# Shaping a minibinder for the DauR-like HTH domain-containing protein

The starting design is a helical minibinder of 79 residues. Its target is the transcriptional regulator DauR-like HTH domain-containing protein, possibly represented here by just one domain.

Starting design: PSERERKLMMSAGILEVLRQVVEQEYPPDERKRALKYIEEVRASGFKKSTIRRVIEEVSPEPKIGFLMGVFLKQILKVL

Target: MTPDHPLVEAVSPIAEALGAEILPPDQSQPGDIPLRWDGTDIAVIRLTGLEGALDHMIASIETELGAPLAEMSREKKQQAVGILESRGAFRMRKSIDDVADRMQVSRITVYNYLNTVNKT

Predicted structure:
Amino acid sequence: MTPDHPLVEAVSPIAEALGAEILPPDQSQPGDIPLRWDGTDIAVIRLTGLEGALDHMIASIETELGAPLAEMSREKKQQAVGILESRGAFRMRKSIDDVADRMQVSRITVYNYLNTVNKT
Amino acid sequence: PSERERKLMMSAGILEVLRQVVEQEYPPDERKRALKYIEEVRASGFKKSTIRRVIEEVSPEPKIGFLMGVFLKQILKVL
Repeated sequence: MTPDHPLVEAVSPIAEALGAEILPPDQSQPGDIPLRWDGTDIAVIRLTGLEGALDHMIASIETELGAPLAEMSREKKQQAVGILESRGAFRMRKSIDDVADRMQVSRITVYNYLNTVNKT
Repeated sequence: PSERERKLMMSAGILEVLRQVVEQEYPPDERKRALKYIEEVRASGFKKSTIRRVIEEVSPEPKIGFLMGVFLKQILKVL
């Protein structure tokens, strides 16, 4: 577990806002950002990026609806798009493309789902 | 280290994370603008008025405003 340190505590809200992980320094991997205090690594920050934040939303929906996004029925895919829209997912960069890929449908299909859920 | 020195060390640590996020996640033109603001905060010695001005100046920009705002507001809290 990441040790308690004032700098780690200060960075924690930032990591939550970005969907990033704070990890012990002995779990460092390429691309991680070291968090250093007085010349010593006290943690690493693992960016999941904007795609990681969308992945978290999708994983939550898959748990809620009981199936992977790609395996959902058309009706559940439509419901999932509605939930994503209500949670702000489509304000994220490239989210239409990413959702279409994860659902294994075309971008046009995702737009059609969005139009359908916005009729209510 | 003194309380002031500890706060500056924390602020510098946070700013360095911001710098590396910008370098990893942003295209060259947005990166250059963000790095200029980051250097301005560092060069001021973490002057609160400079930090607040930078937050205001970046707030209308969708990507830079979010990222800079999250980090710089946290720095203001630790100072």

Two binder helices form the interface. On helix 1, Arg6, Met9 and Met10 gather around the target's Trp37, while Val17, Gln20, Val21, Gln24 and Glu25 cover the target's Ile33, Ile45 and Leu47. On helix 4, Phe66, Val70, Phe71 and Gln74 lie along a target helix bearing Ala10, Ile14, Ala17 and Leu18.

All structures and binding outcomes here come from computation, not from laboratory measurement. Each mutant is made from, and compared with, the best binder so far, called the baseline. Its changes carry forward only if it outperforms that baseline in silico.

## 1. M10Y and Q24T

What happens when helix 1 takes M10Y and Q24T?

Predicted affinity decreases. Tyr10 keeps methionine's contacts with the target's Pro6 and Trp37 and adds Leu7. Gln24, however, lies against the target's Ile33 and hydrogen-bonds to its Gly31 backbone, whereas Thr24 makes no lasting contact. Threonine's shorter reach is a plausible cause, though the tyrosine may contribute.

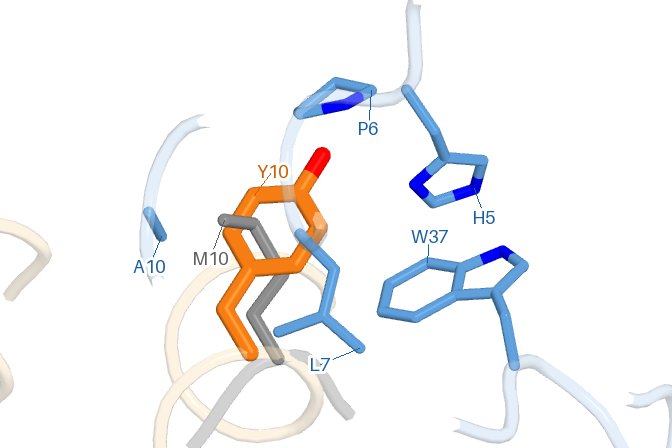
M10Y, with the old side chain in gray, the new one in orange, and target residues including Pro6, Leu7 and Trp37 in blue. Only one of the repeated predictions is pictured each time, with dashes for its possible hydrogen bonds; the discussion ignores those that don't recur across predictions.

## 2. I14L and V17E

How does the binder fare with I14L and V17E, midway along helix 1?

The predicted loss is large. Leu14 settles against the target's Leu7, Ala10 and Val11, which isoleucine only grazes. At binder position 17, valine's contacts with the target's Ile33 and Ile45 give way to glutamate's with Leu35. Placing a carboxylate among these hydrophobic strand residues probably costs it water without supplying a polar partner.

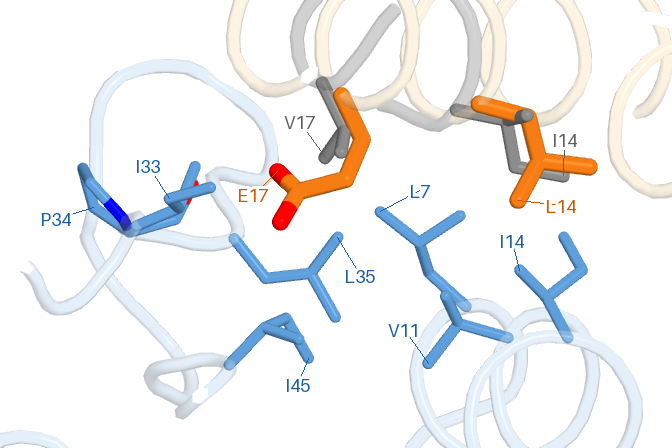
V17E and I14L amid the target's Leu7, Val11, Ile33, Leu35 and Ile45.

## 3. Q20L and Q74R

What follows from Q20L on helix 1 and Q74R on helix 4?

Predicted affinity is about the same. Leu20 retains glutamine's contact with the target's Ile33 and also reaches Pro34. Arg74 does what Gln74 does, hydrogen-bonding to the target's Ala10 backbone and resting against its Ala10 and Ile14. Both side chains are flexible hydrogen-bond donors, which may explain the tolerance.

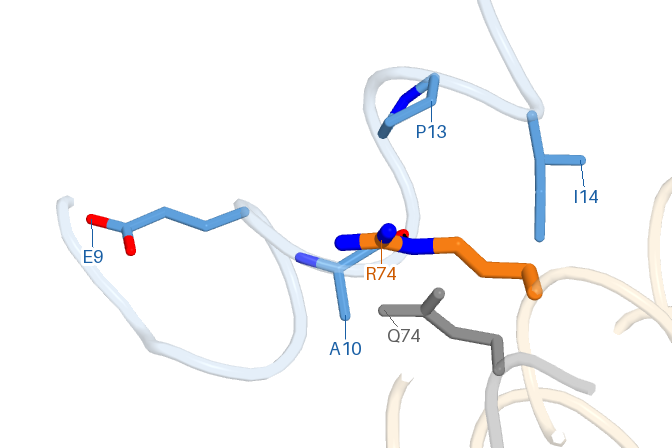
Q74R beside the target's Glu9, Ala10, Pro13 and Ile14.

## 4. M10I and K63D

What is the effect of M10I on helix 1 with K63D in the loop before helix 4?

Predicted affinity increases, and this mutant becomes the baseline. Ile10 meets the target's Pro6 and Trp37 just as methionine does. Lys63 has no stable partner, but Asp63 forms a salt bridge with the target's Arg93, hydrogen-bonds to that residue's backbone and touches Leu50. Its own backbone also bonds to that of the target's Arg91.

Nearby, the binder's Pro62 now meets the target's Arg93, and the binder's Phe66 reaches the target's Leu50 and Gly88. Reversing the charge beside these arginines probably anchors the loop, although K63D is not tested alone.

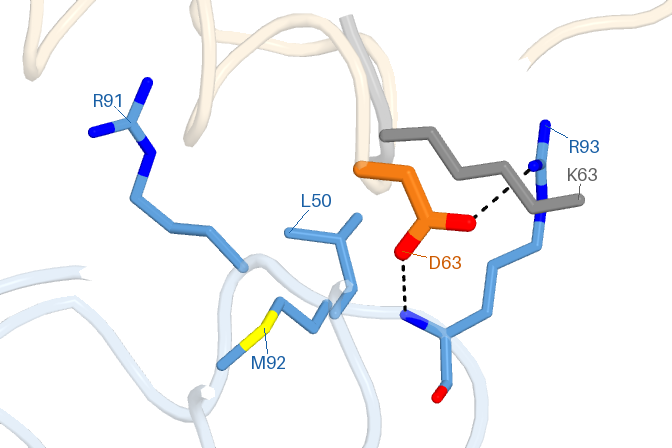
K63D with the target's Leu50, Arg91, Met92 and Arg93, the old binder overlaid on the new pose.

## 5. R6L and Y26L

What do R6L on helix 1 and Y26L in the following loop bring?

They bring a predicted gain, and both join the baseline. Arg6 by now only skims the target's Pro6 and Trp37, whereas Leu6 sits against Trp37. Tyr26 is marginally in touch with the target's Leu50, and Leu26 holds no contact. The binder's Phe66 also picks up the target's Arg91. A nonpolar neighbor may suit the tryptophan ring, but the two changes cannot be separated.

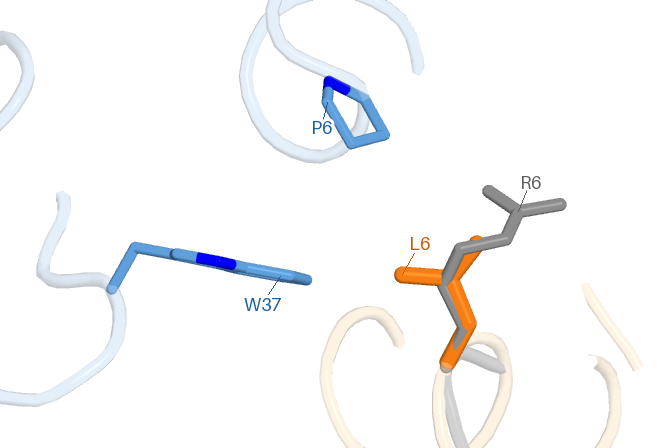
R6L near the target's Pro6 and Trp37.

## 6. V70E and F71V

How does helix 4 respond to V70E and F71V?

The mutant underperforms in silico. Glu70 trades valine's contacts with the target's Ile14 and Ala17 for a salt bridge to Arg91. Val71 still reaches the target's Ile14 but, unlike phenylalanine, misses Leu18. Helix 1 also loses some contact with the target's Ile33. The new charge pair apparently cannot make up for thinner hydrophobic cover.

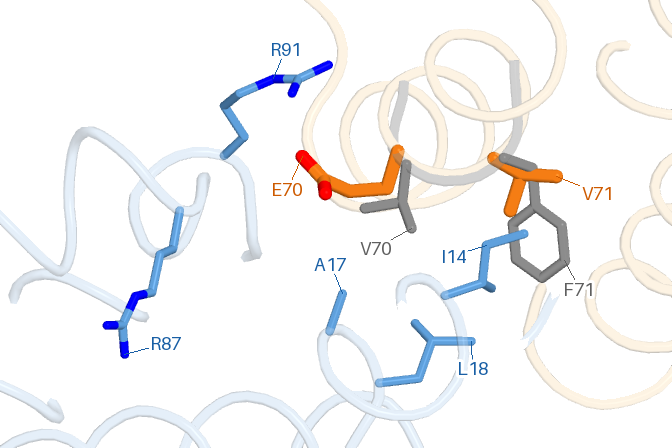
V70E and F71V facing the target's Ile14, Ala17, Leu18 and Arg91.

## 7. I14F and E30Q

Where do I14F on helix 1 and E30Q on helix 2 leave the design?

Predicted affinity is lower. Phe14 presses against the target's Leu7, Ala10, Val11 and Ile14, all of which the binder's isoleucine only brushes. Neutral Gln30, meanwhile, gives up glutamate's salt bridge to the target's Arg93. Either the lost bridge outweighs the added contact, or the ring may be too bulky for its site.

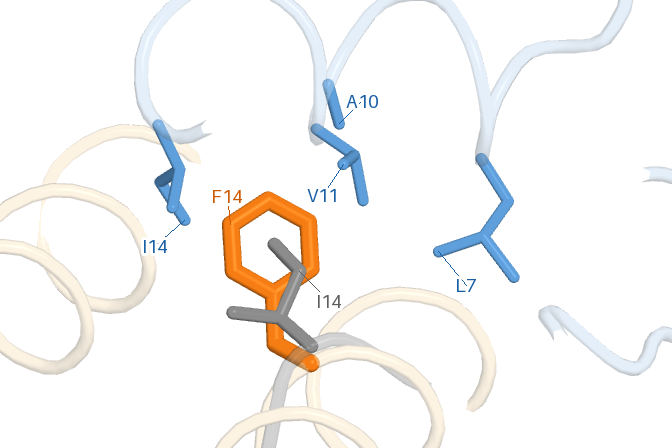
I14F among the target's Leu7, Ala10, Val11 and Ile14.

## 8. M9R and E61D

What comes of M9R on helix 1 and E61D in the loop before helix 4?

The pair is predicted to weaken binding. Arg9 keeps methionine's contact with the target's Trp37 and adds a salt bridge to Asp38. Binder residue 61 hardly reaches the target's Arg91 in either form. These contacts do not explain the loss.

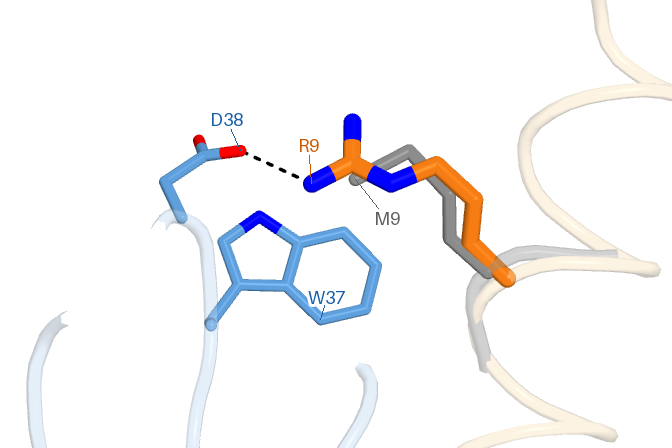
M9R next to the target's Trp37 and Asp38.

## 9. E3R and R42K

What about E3R near the binder's amino terminus and R42K on helix 2?

Predicted affinity is essentially unchanged. Neither position engages the target consistently before or after, which is probably why even a charge reversal makes little difference.

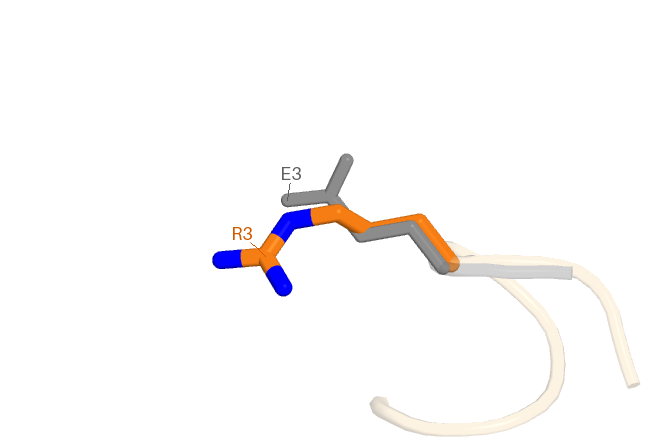
E3R, with no target residue close enough to draw.

## 10. E30D and K73E

How do E30D on helix 2 and K73E on helix 4 compare with the baseline?

The mutant performs about equally in silico. Asp30, though shorter than glutamate, preserves the salt bridge to the target's Arg93. Glu73 removes lysine's positive charge from beside the target's Arg91 but finds no regular partner itself. The repulsion it relieves may be minor.

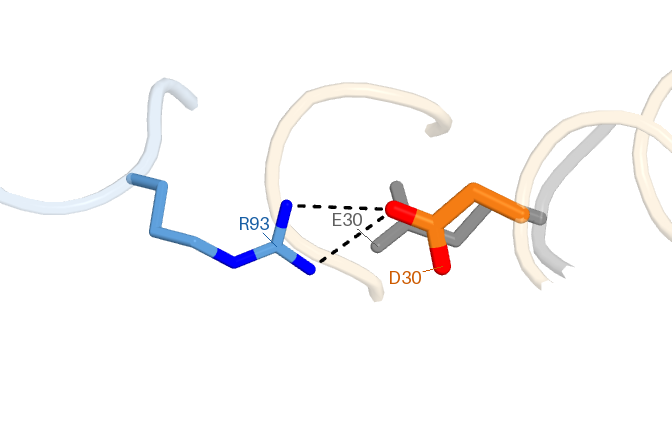
E30D beside the target's Arg93.

## 11. Q24T and F66L

What happens when Q24T on helix 1 is paired with F66L on helix 4?

Predicted affinity decreases. The binder's Phe66 nestles among the target's Leu18, Leu50, Ala53, Met57, Gly88, Arg91 and Met92, and of these Leu66 keeps only Met92. Leucine seems too small to fill this largely hydrophobic pocket. Thr24 again loses the target's Gly31 backbone and Ile33, so both changes may share the cost.

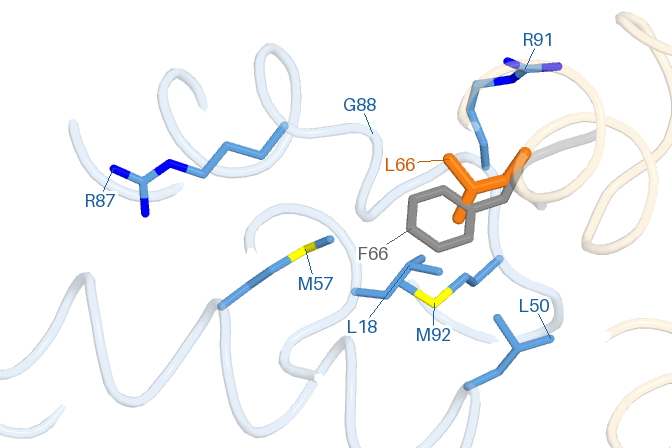
F66L with the target's Leu18, Leu50, Met57, Gly88, Arg91 and Met92.

## 12. V17A and L67E

What results from V17A on helix 1 and L67E on helix 4?

Predicted affinity is far lower. In the baseline, Val17 contacts the target's Ile33 and Ile45, and the binder's Leu67 contacts the target's Leu50. The mutant cannot be placed reliably on the target, so its contacts are unknown. Shrinking one hydrophobic side chain and charging another plausibly loosens both helices at once.

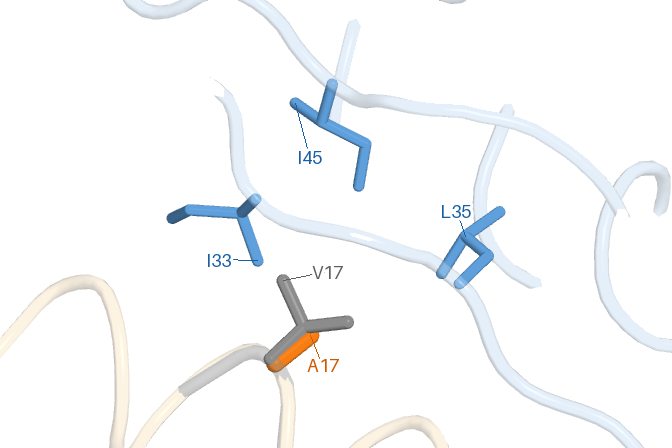
V17A near the target's Ile33, Leu35 and Ile45, the mutant overlaid on the baseline's pose.

## 13. Q20M and F71I

How does the design take Q20M on helix 1 and F71I on helix 4?

There is no clear predicted gain or loss. Met20 keeps glutamine's contact with the target's Ile33 and adds Pro34. Ile71 holds the target's Ile14 but drops Leu18, as Val71 does in mutant 6. This suggests that the ring at position 71 is dispensable and points toward V70E in that earlier loss, though Met20 could be compensating here.

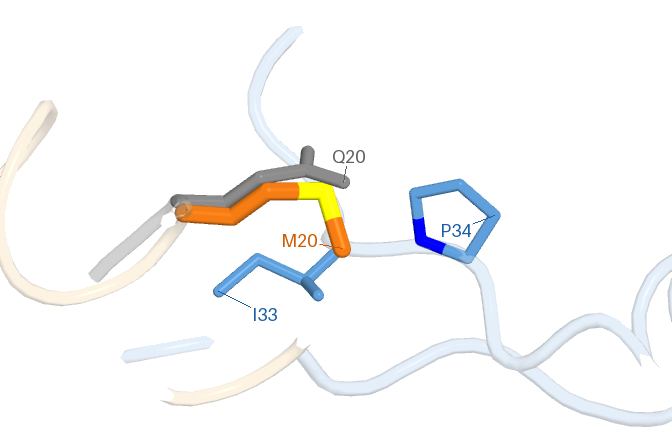
Q20M alongside the target's Ile33 and Pro34.

## 14. I10M and V70L

What if I10M restores methionine to helix 1 while V70L enlarges a side chain on helix 4?

Predicted affinity holds about level. Either residue at binder position 10 meets the target's Pro6 and Trp37. Leu70 keeps valine's contacts with the target's Ile14 and Ala17 and extends to Leu18. Both sites seem to accept similar nonpolar residues, which supports K63D as the likelier source of the gain in mutant 4.

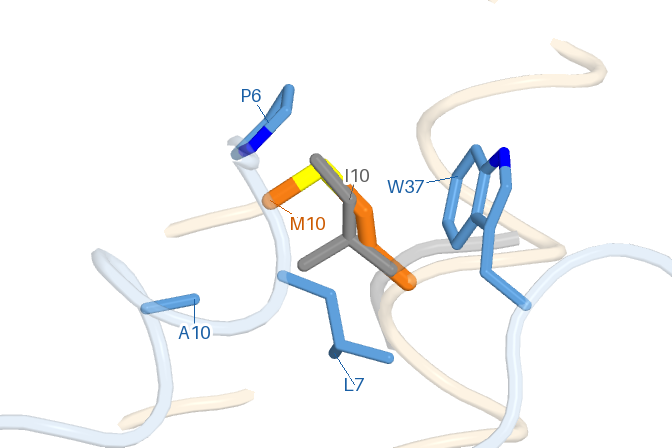
I10M with the target's Pro6, Leu7, Ala10 and Trp37.

## 15. E61D and P62E

What do the adjacent loop changes E61D and P62E do?

The mutant underperforms in silico. Pro62 leans on the target's Arg93, and Glu62 forms a salt bridge with it instead. However, the target's Arg91 loses its backbone hydrogen bond with the binder's Asp63, its contact with Phe66 and its faint touch with residue 61. Proline's rigidity may hold the loop in shape. E61D also appears in mutant 8, another predicted loss, so it remains a suspect.

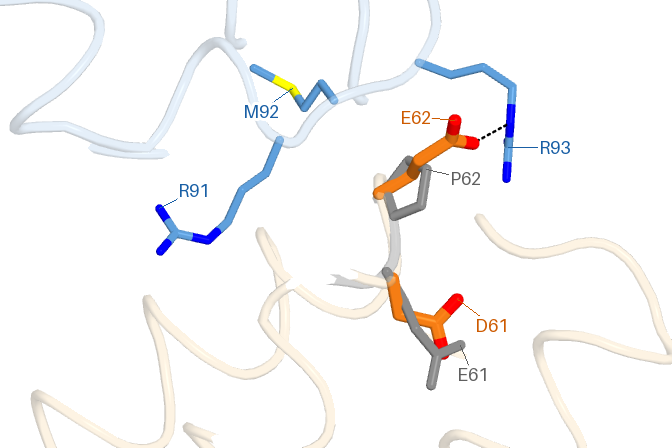
P62E and E61D by the target's Arg91, Met92 and Arg93.

## 16. Q20A and V58A

What is the result of Q20A on helix 1 and V58A on helix 3?

Predicted affinity barely moves. Ala20 touches the target's Ile33 as glutamine does, and binder position 58 has no persistent contact either way. With leucine, methionine and alanine all tolerated, position 20 appears to demand little of its side chain.

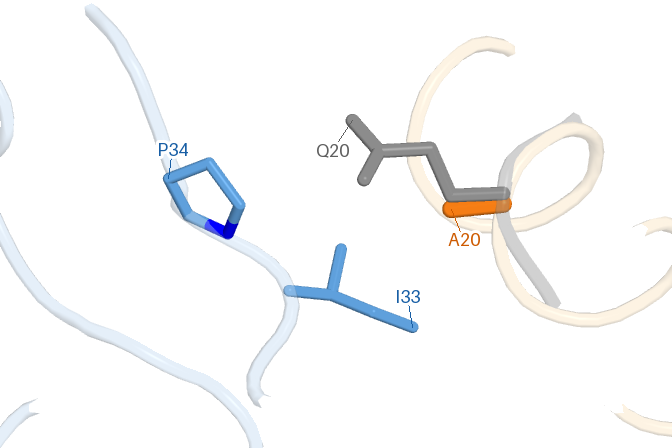
Q20A near the target's Ile33 and Pro34.

## 17. L6P and E25L

How do L6P and E25L, at opposite ends of helix 1, affect the design?

They are predicted to strengthen binding, and the mutant becomes the baseline. The binder's Pro6 only grazes the target's Trp37, where leucine makes firmer contact. Leu25 meets the target's Leu47 and Gly49, as glutamate does. With no new partners, the contacts alone do not explain the gain. Leucine may suit this nonpolar patch better than a carboxylate, and proline is often tolerated near the start of a helix.

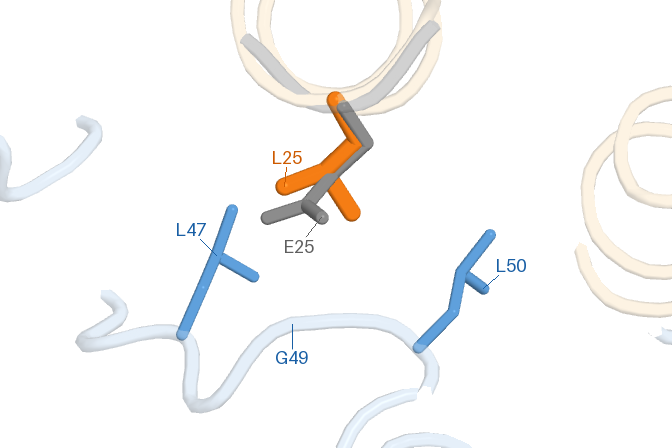
E25L against the target's Leu47, Gly49 and Leu50.

## The resulting design

Mutant 17 is the best overall, with far higher predicted affinity than the starting design. It differs from the start by R6P, M10I, E25L, Y26L and K63D.

Final design: PSEREPKLMISAGILEVLRQVVEQLLPPDERKRALKYIEEVRASGFKKSTIRRVIEEVSPEPDIGFLMGVFLKQILKVL

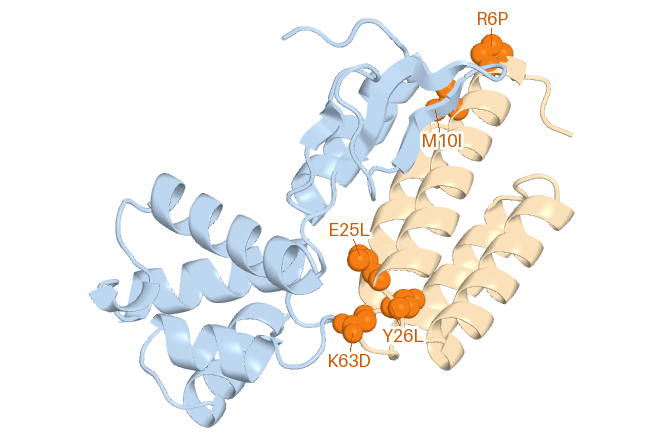
The whole final complex, with the target in pale blue, the binder in pale orange and side chains that differ from the start as orange spheres.

## What this target wants from a binder

The predictions favor two largely hydrophobic helical faces, supported by acidic side chains at the target's Arg93. That support comes from the binder's Asp63, in a loop best left with Glu61 and Pro62, and from either glutamate or aspartate at position 30.

On binder helix 1, they favor Met9 and isoleucine or methionine at position 10 against the target's Trp37. Nonpolar Val17, Val21 and Leu25 cover the target's Ile45 and Leu47, and the binder's Gln24 has the length to hydrogen-bond to the target's Gly31 backbone. Position 20 is permissive.

On binder helix 4, they favor the large ring of Phe66 in the pocket around the target's Leu50 and Met92, with the binder's Leu67 alongside. Position 70 accepts valine or leucine, position 71 phenylalanine or isoleucine, and position 74 a long hydrogen-bond donor such as glutamine or arginine.

The predictions argue against acids at binder positions 17, 67 and 70, smaller side chains at 24 and 66, and loss of the charge at 30. Because the changes come in pairs, each of these assignments is an inference. An extra salt bridge is no guarantee of a predicted gain: the mutants that add one at position 9, 62 or 70 all underperform in silico.